# Nanobody mutants against a clostridial DUF4351 protein

The target is a DUF4351 domain-containing protein from Clostridia.

Target sequence: MVEYDGDKRYEAIKYKIENDIPLDNKDIMDLIFLPLMKNKWGEDEAARKVLELAEEIKDEEMQSIVIASVLGLADKYVRKEYIDRLKEVVRMTRIGAALIEEGRIEGRIEGRIRKAQESILDAIKAKFETIPDDLKDKIASINDEKKLDSLLVAVIKSDSLDEVYKKI

Starting nanobody (both chains are numbered sequentially): QVQLQESGGGLVQAGGSLRLSCAASGSSISRYIMGWYRQAPGKLRELVAAIGRGGSTNYADSVKGRFTISRDNAKNTVYLQMNSLKAEDTAVYYCNALRLVALDFESYWGQGTQVTVSS

The two are predicted to dock like this:
């Protein structure tokens, strides 16, 4: 059986991890590039193998760089239908799960704020038929969800844009 | 949604230096792992340097000691300082931003900037 460079690097890195030998910069960069090196699995399966091996990396920042970089390259080269399997592998890693949860919490908060801002702008447009650029910018800078909620009510009750400006 | 724009590429003599910039807009890069990749004609795109959210860096062996990746979250910009350039560094250089969000991931690429090193 021909042993490709990717196969050799995978086994060498796996050996280090299993024997508590620290990974060096070359190991990290080879692990990231491995799915695109010559290997017996092909890009799709090699990416999965690397992500599963990355779960065993104890240094959390090193682990996160490997996982993120492999996914970045996979997005360019791996078939779309296989990417969902790779996302499942990442979700099972401790650092991948932590990154996903952190991003999910931030995204949910940001989404609620953006929707609240858009609702205010929609109400202004519907009621006054114009949105001055400076007012749009002022509303976009409000990140307090309770203030945005009260501002929407104020727009609904206001008879003029001047009343809206006073509530900002 | 993050938009990335690389700049600073060009023609340079072997032994020279260039500084690439990657300006981000649309969102802060502070939550993203940032990377510089390069692709020469007929070759696959390869990771040159990566910088984590906490500032840890990793470099391809071919550039270690010559290239430095850095990030300035306040300016929403990532840099690649390239010193002691060689002909084999000739490639299009791409900036990438990646983070994991919920049950998905966000990956954004710039359009690239050409670096050409003449001997």
């Amino acid at each position: 059986m021909v042993e490709y460079d990717g196969d050799k690097r995978y086994e060498a890195i796996k050996y280090k991890i299993e024997n508590d030998i620290p990974l060096d910069n070359k190991d990290i960069m080879d692990l990231i590039f491995l799915p695109l090196m010559k290997n017996k699995w092909g890009e799709d399966e090699a990416a999965r193998k690397v992500l599963e091996l990355a779960e065993e990396i104890k240094d959390e920042e090193m682990q996160s760089i490997v996982i993120a970089s492999v996914l970045g390259l996979a997005d360019k080269y791996v078939r779309k239908e296989y990417i969902d399997r790779l996302k499942e592998v990442v979700r099972m890693t401790r650092i991948g799960a932590a990154l996903i949860e952190e991003g999910r919490i931030e995204g949910r908060i940001e989404g609620r704020i953006r929707k609240a801002q858009e609702s205010i702008l929609d109400a202004i447009k519907a009621k006054f038929e114009t949105i001055p650029d400076d007012l749009k910018d002022k509303i976009a800078s409000i990140n307090d969800e309770k203030k945005l909620d009260s501002l929407l009510v104020a727009v609904i009750k206001s008879d003029s844009l001047d009343e809206v400006y006073k509530k900002i | 949604q993050v938009q990335l724009q690389e700049s600073g590429g060009g023609l340079v003599q072997a032994g020279g230096s260039l500084r690439l910039s990657c300006a981000a807009s649309g969102s802060s890069i502070s939550r993203y792992i940032m990377g510089w990749y390069r692709q020469a004609p007929g070759k696959l795109r390869e990771l040159v340097a990566a910088i984590g959210r906490g500032g840890s860096t990793n470099y391809a062996d071919s550039v270690k000691g010559r290239f430095t990746i850095s990030r300035d979250n306040a300016k929403n910009t990532v840099y690649l300082q390239m010193n002691s350039l060689k002909a084999e560094d000739t490639a299009v250089y791409y900036c990438n931003a990646l983070r994991l969000v919920a049950l998905d991931f966000e990956s954004y690429w710039g359009q690239g900037t050409q670096v050409t090193v003449s001997s």

All structures and outcomes here are computed predictions, not measurements.

## The CDR2 and CDR3 loops

The first mutant carries Ala102→Asn and Phe105→Ile in CDR3, where contacts are unknown because the starting nanobody cannot be placed reliably on the target. In the prediction, the pair seems unfavorable to binding. The mutant's placement is also uncertain, so no structural explanation is available.

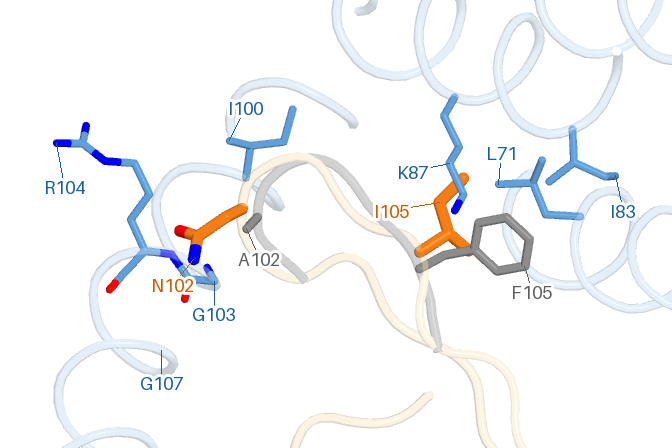
Phe105→Ile and Ala102→Asn near target Leu71, Ile83, Lys87 and Ile100, with old side chains gray, new ones orange and target residues blue. Throughout, dashed lines are the polar contacts of just the one model drawn; a bond that most other predictions lack is treated as absent in the text.

Ala50→Arg changes a CDR2 residue whose contacts are likewise unknown. Versus the starting design, this mutant is predicted to be the weaker binder. It too lacks a dependable binding mode, leaving the cause open.

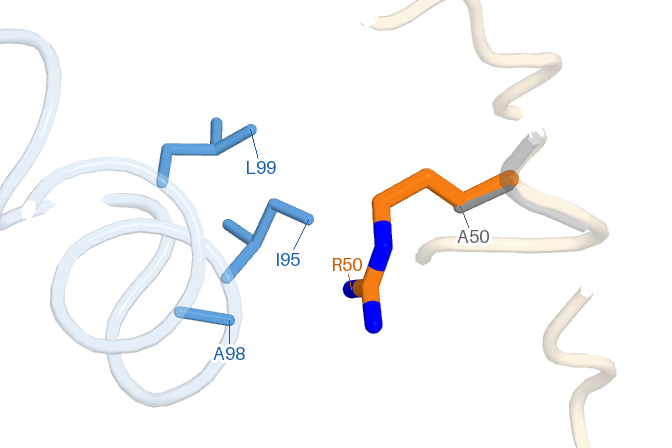
Ala50→Arg near target Ile95, Ala98 and Leu99, with the old binder laid onto the new pose.

Gly54→Leu, Ser56→Ala, Leu100→Ile and Ser107→Asn alter both loops of the starting design. Our model estimates that they boost binding greatly, and the mutant becomes the best design so far, now with a well-defined pose. Leu54 and Ala56 rest against target Glu61, which also hydrogen-bonds to the Leu54 backbone. The binder's Ile100 contacts target Leu71 and Leu99, and Asn107 hydrogen-bonds to target Asp75. Nonpolar packing flanked by polar anchors may settle the loops, although no single mutation can be credited.

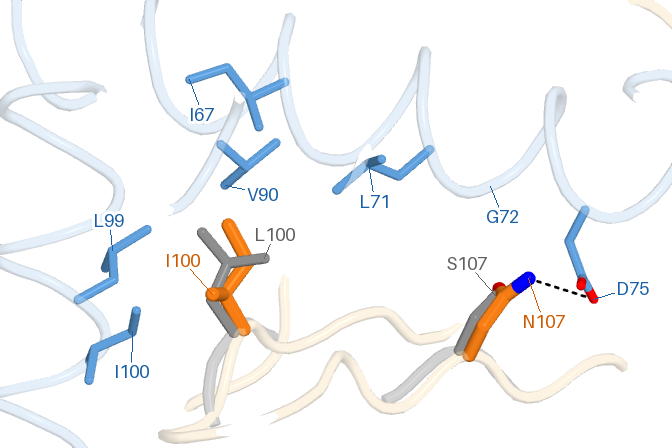
Leu100→Ile and Ser107→Asn near target Leu71, Asp75 and Leu99.

The next mutant combines Gly52→Ala, Leu98→Lys, Ile100→Thr and Phe105→Leu. Gly52 grazes target Glu61 and Ile65, while the other three share target Leu71, with Leu98 also reaching Ala68, Ile100 reaching Leu99, and Phe105 reaching Ile83 and Lys87. The predicted binding outlook is strongly negative. No reliable pose remains, plausibly because charged, polar or smaller side chains cover the hydrophobic patch around Leu71 poorly.

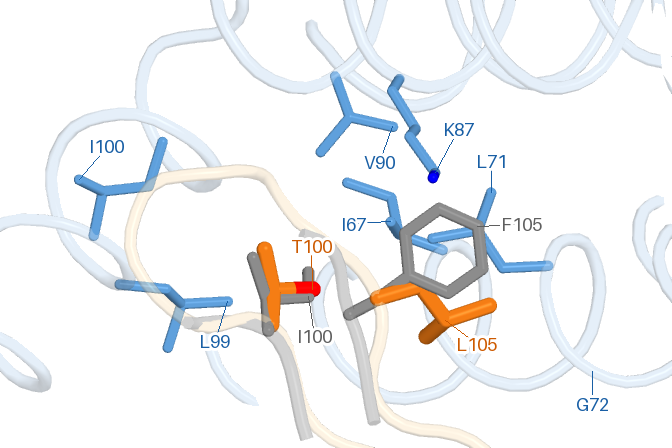
Ile100→Thr and Phe105→Leu near target Leu71, Lys87 and Leu99, with the mutant laid onto the earlier pose.

Ala56→Asn and Ala102→Arg replace one alanine lying against target Glu61 and another just brushing target Arg91 and Ile100. Placed in the best design so far, they seem highly unfavorable to predicted binding. The complex becomes uncertain. Asparagine may crowd Glu61, or the new arginine may repel Arg91.

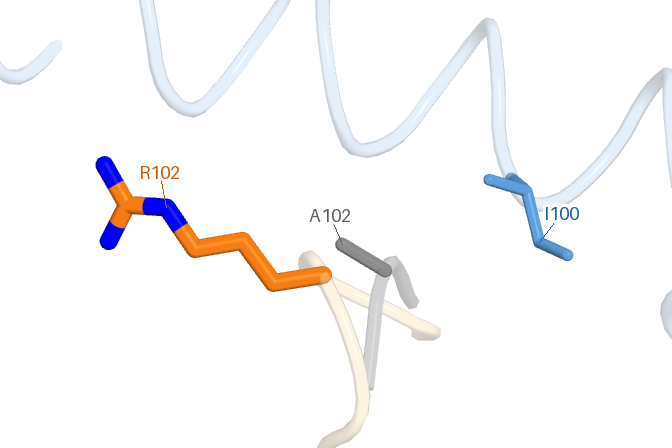
Ala102→Arg beside target Ile100.

## Polar contacts around the loops

Arg31→Lys, Leu54→Ser, Leu103→Gly and Asn107→Asp all affect polar contacts. Arg31, in CDR1, forms salt bridges with target Glu102 and Glu106, the backbones of Leu54 and Leu103 hydrogen-bond to target Glu61 and Arg91 respectively, and Asn107 bonds to target Asp75. Versus the best design so far, this mutant is probably a much weaker binder, as modelled. Its position on the target is unresolved. One plausible cause among the four is that Asp107 brings a negative charge up to Asp75.

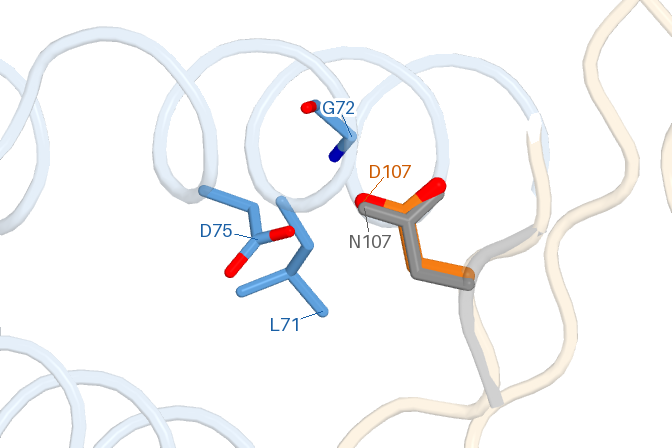
Asn107→Asp near target Leu71, Gly72 and Asp75, with the mutant laid onto the earlier pose.

Gly55→His and Asp104→Glu change a glycine whose backbone bonds to target Glu61 and an aspartate paired with target Lys87. Our model estimates that they sharply diminish binding, and it finds no trustworthy pose. The CDR2 turn may need glycine's flexibility, or the longer glutamate may fit the salt bridge poorly despite keeping its charge.

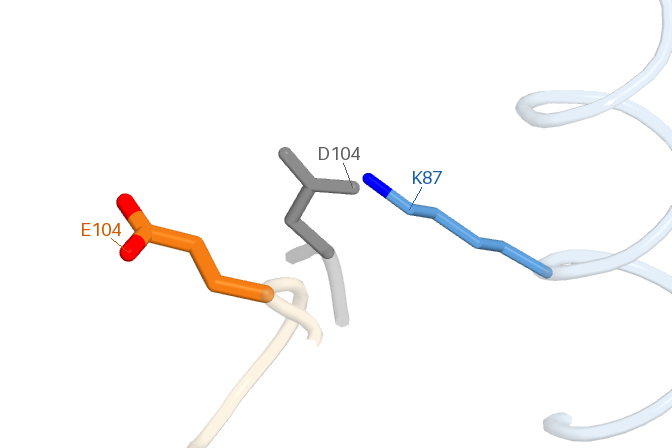
Asp104→Glu beside target Lys87.

Ala56→Ser, on its own, restores the original residue at a position resting on target Glu61. The computed outlook for binding is negative. Serine adds hydrogen bonds to Glu61 and binder Val101 gains contact with target Gly103, but binder Asn58 loses its packing against target Met62. The new bonds may not repay the cost of stripping water from the hydroxyl, and Ala56 is kept.

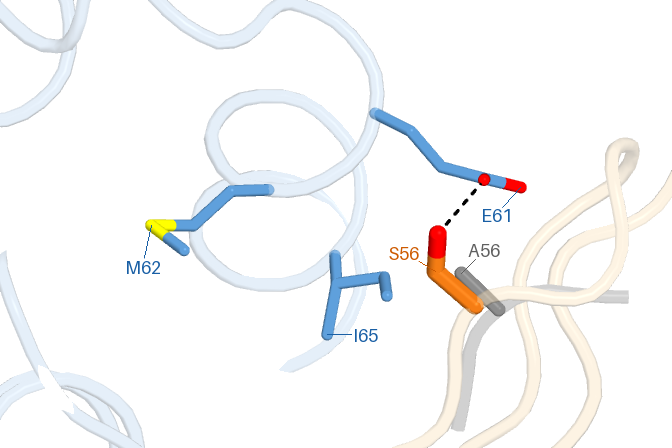
Ala56→Ser near target Glu61, Met62 and Ile65.

## The nonpolar faces of the target helices

Leu98→Met alters the CDR3 residue covering target Ala68 and Leu71. In the best design so far, it seems favorable to predicted binding, and it is carried forward. Methionine keeps both partners, while binder Phe105 gains contact with target Val90. The flexible, unbranched chain probably lets CDR3 settle more closely while keeping the site nonpolar.

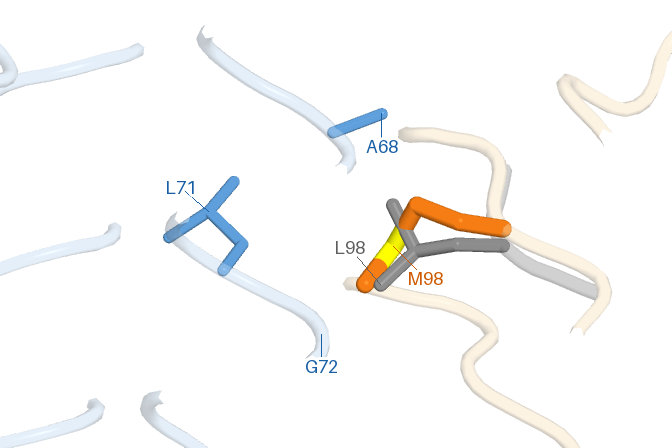
Leu98→Met near target Ala68, Leu71 and Gly72.

Leu54→Gly and Asn58→Leu both lie in CDR2. Leu54 leans on target Glu61, and Asn58 hydrogen-bonds to target Asn25 while touching Ile28 and Met62. Versus the best design so far, the mutant is predicted to be a far stronger binder, and both mutations are retained. Gly54 preserves the backbone bond to Glu61, so that bond needs no side chain. Leu58 gives up the Asn25 bond but contacts target Ile28, Met29, Met62 and Ile65. Filling this hydrophobic pocket is the likely benefit, although the two mutations are not separated.

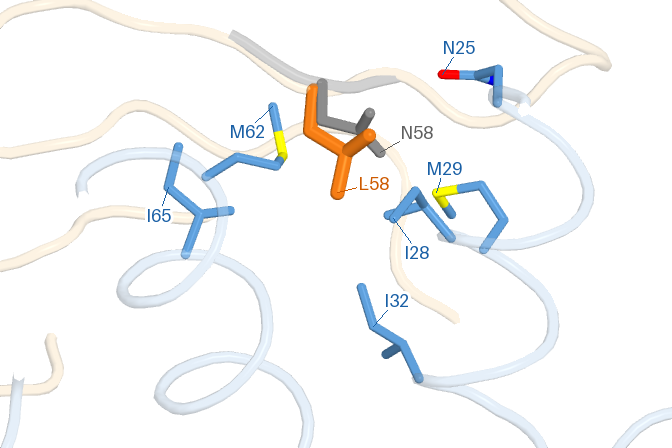
Asn58→Leu among target Asn25, Ile28, Met29, Met62 and Ile65.

Leu58→Asn is next combined with Ala102→Gly, Leu103→Asp and Asn107→Ser. Leu58 occupies the pocket just described, Ala102 lightly touches target Ile100, Leu103 skims target Lys87 and Arg91, and Asn107 bonds to target Asp75. Our model estimates a large loss of binding. Asn58 recovers the Asn25 bond but loses the pocket, and Ser107 only grazes Asp75. Gly102 makes little contact, and new interactions from the Asp103 backbone to target Arg91 and from binder Lys64 to target Asn25 apparently cannot compensate.

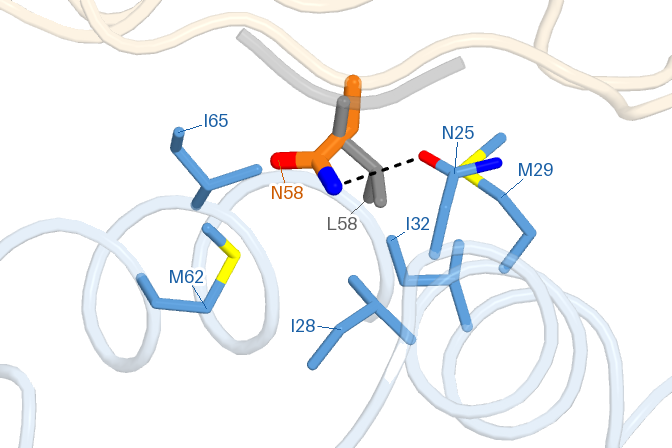
Leu58→Asn among target Asn25, Ile28, Met29, Met62 and Ile65.

## CDR1 and the acidic edge

Arg31→Tyr replaces the residue that forms salt bridges with target Glu102 and Glu106. The predicted binding outlook is neutral, and Arg31 stays. Tyrosine lies against target Glu106 and Glu110, while binder Gly26 and Ser27 gain hydrogen bonds to target Arg114 and Glu110 respectively. These contacts may offset the lost salt bridges.

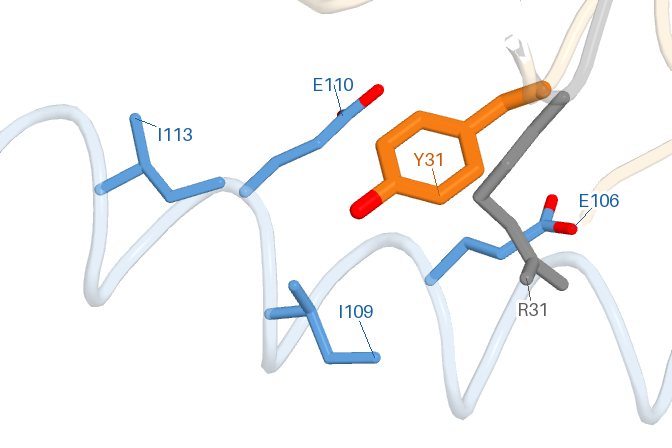
Arg31→Tyr near target Glu106, Glu110 and Ile113, with the old binder laid onto the new pose.

Arg31→His changes the same residue, together with Gly54→Lys at a backbone contact with target Glu61. The pair seems inconsequential for modelled binding and is not adopted. His31 packs against and hydrogen-bonds to Glu106, while Lys54 keeps the backbone bond and leans on Glu61 without forming a salt bridge. Both sites appear tolerant, perhaps because they are partly exposed to water.

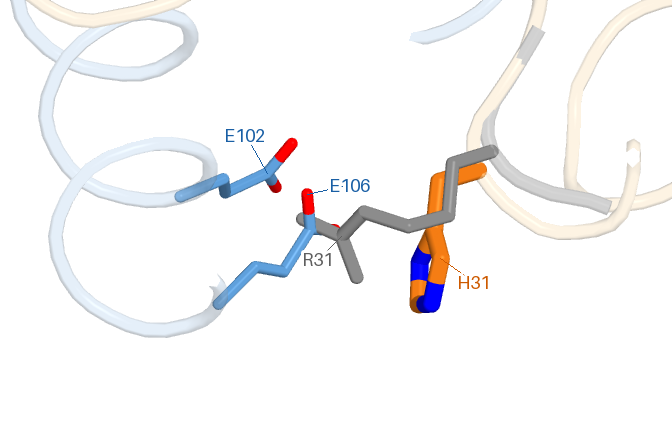
Arg31→His near target Glu102 and Glu106.

## CDR3 and its neighboring helices

Gly52→Leu accompanies Leu103→Phe, Asp104→Ala and Phe105→Trp. Gly52 lies close to target Glu61 and Ile65, Leu103 skims target Lys87 and Arg91, Asp104 pairs with Lys87, and Phe105 sits against target Leu71, Ile83 and Lys87. Versus the best design so far, the mutant is expected to be a much weaker binder. It cannot be placed with confidence. Added bulk at three positions and removal of the salt bridge could each contribute.

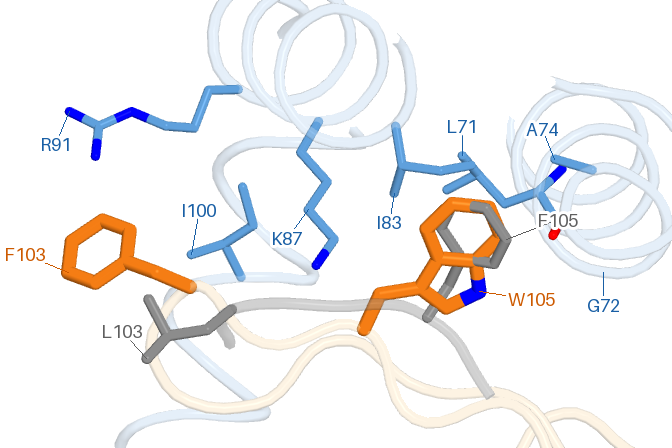
Phe105→Trp and Leu103→Phe near target Leu71, Ile83, Lys87 and Arg91.

Ile100→Glu and Asn107→Ser replace the binder residues contacting target Leu99 and Asp75 respectively. Our model estimates that they diminish binding. Glu100 forms a salt bridge with target Arg94 and binder Phe105 gains target Ile67, but the Leu99 contact and the Asp75 hydrogen bond disappear. Binder Leu44, Arg53 and Leu58 also lose their respective contacts with target Phe33, Glu102 and Met62, suggesting a shift of the whole nanobody that the new charge pair does not repay.

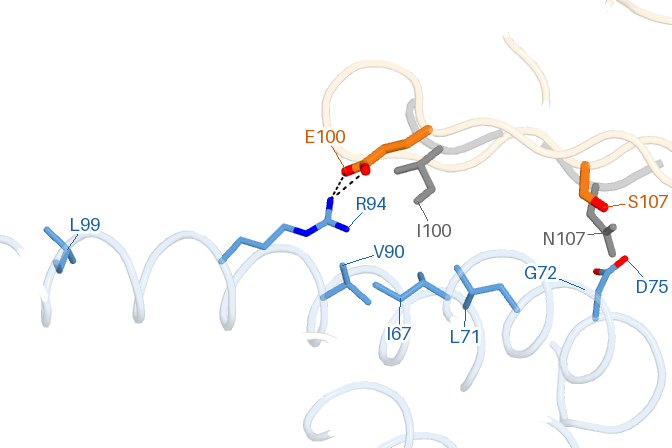
Ile100→Glu and Asn107→Ser near target Asp75, Arg94 and Leu99.

## The assembled interface

The best design overall carries Ser56→Ala, Asn58→Leu, Leu98→Met, Leu100→Ile and Ser107→Asn. It has a confidently modelled interface and is predicted to bind far better than the starting nanobody.

Final sequence: QVQLQESGGGLVQAGGSLRLSCAASGSSISRYIMGWYRQAPGKLRELVAAIGRGGATLYADSVKGRFTISRDNAKNTVYLQMNSLKAEDTAVYYCNAMRIVALDFENYWGQGTQVTVSS

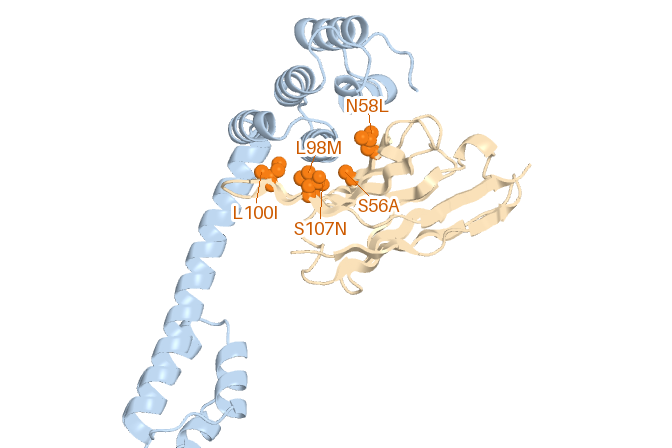
The final complex, with the target pale blue, the binder pale orange and side chains that differ from the start as orange spheres.

The predictions favor nonpolar side chains over the target's helical faces: binder Leu58 in the pocket of Ile28, Met29, Met62 and Ile65, Met98 and Phe105 around Leu71, and Ile100 on Leu99. Binder residues never varied extend this surface, with Ile33 on target Ile65 and Ala68, Leu44 on Phe33, Leu36 and Tyr77, and Leu47 on Met29 and Ile32.

Around that core, the favored design directs backbone hydrogen bonds from positions 54 to 56 toward target Glu61, with alanine preferred to serine at 56. It also pairs Asp104 with target Lys87, Asn107 with Asp75, and Arg53 with Glu102. Positions 31 and 54 accept some variety.

The predictions disfavor trading hydrophobic packing for a hydrogen bond or salt bridge. Enlarging binder Gly52 or Gly55, resizing Phe105, replacing Asp104 and placing like charges beside target Asp75 or Arg91 also look best avoided, although that evidence comes only from combined mutations.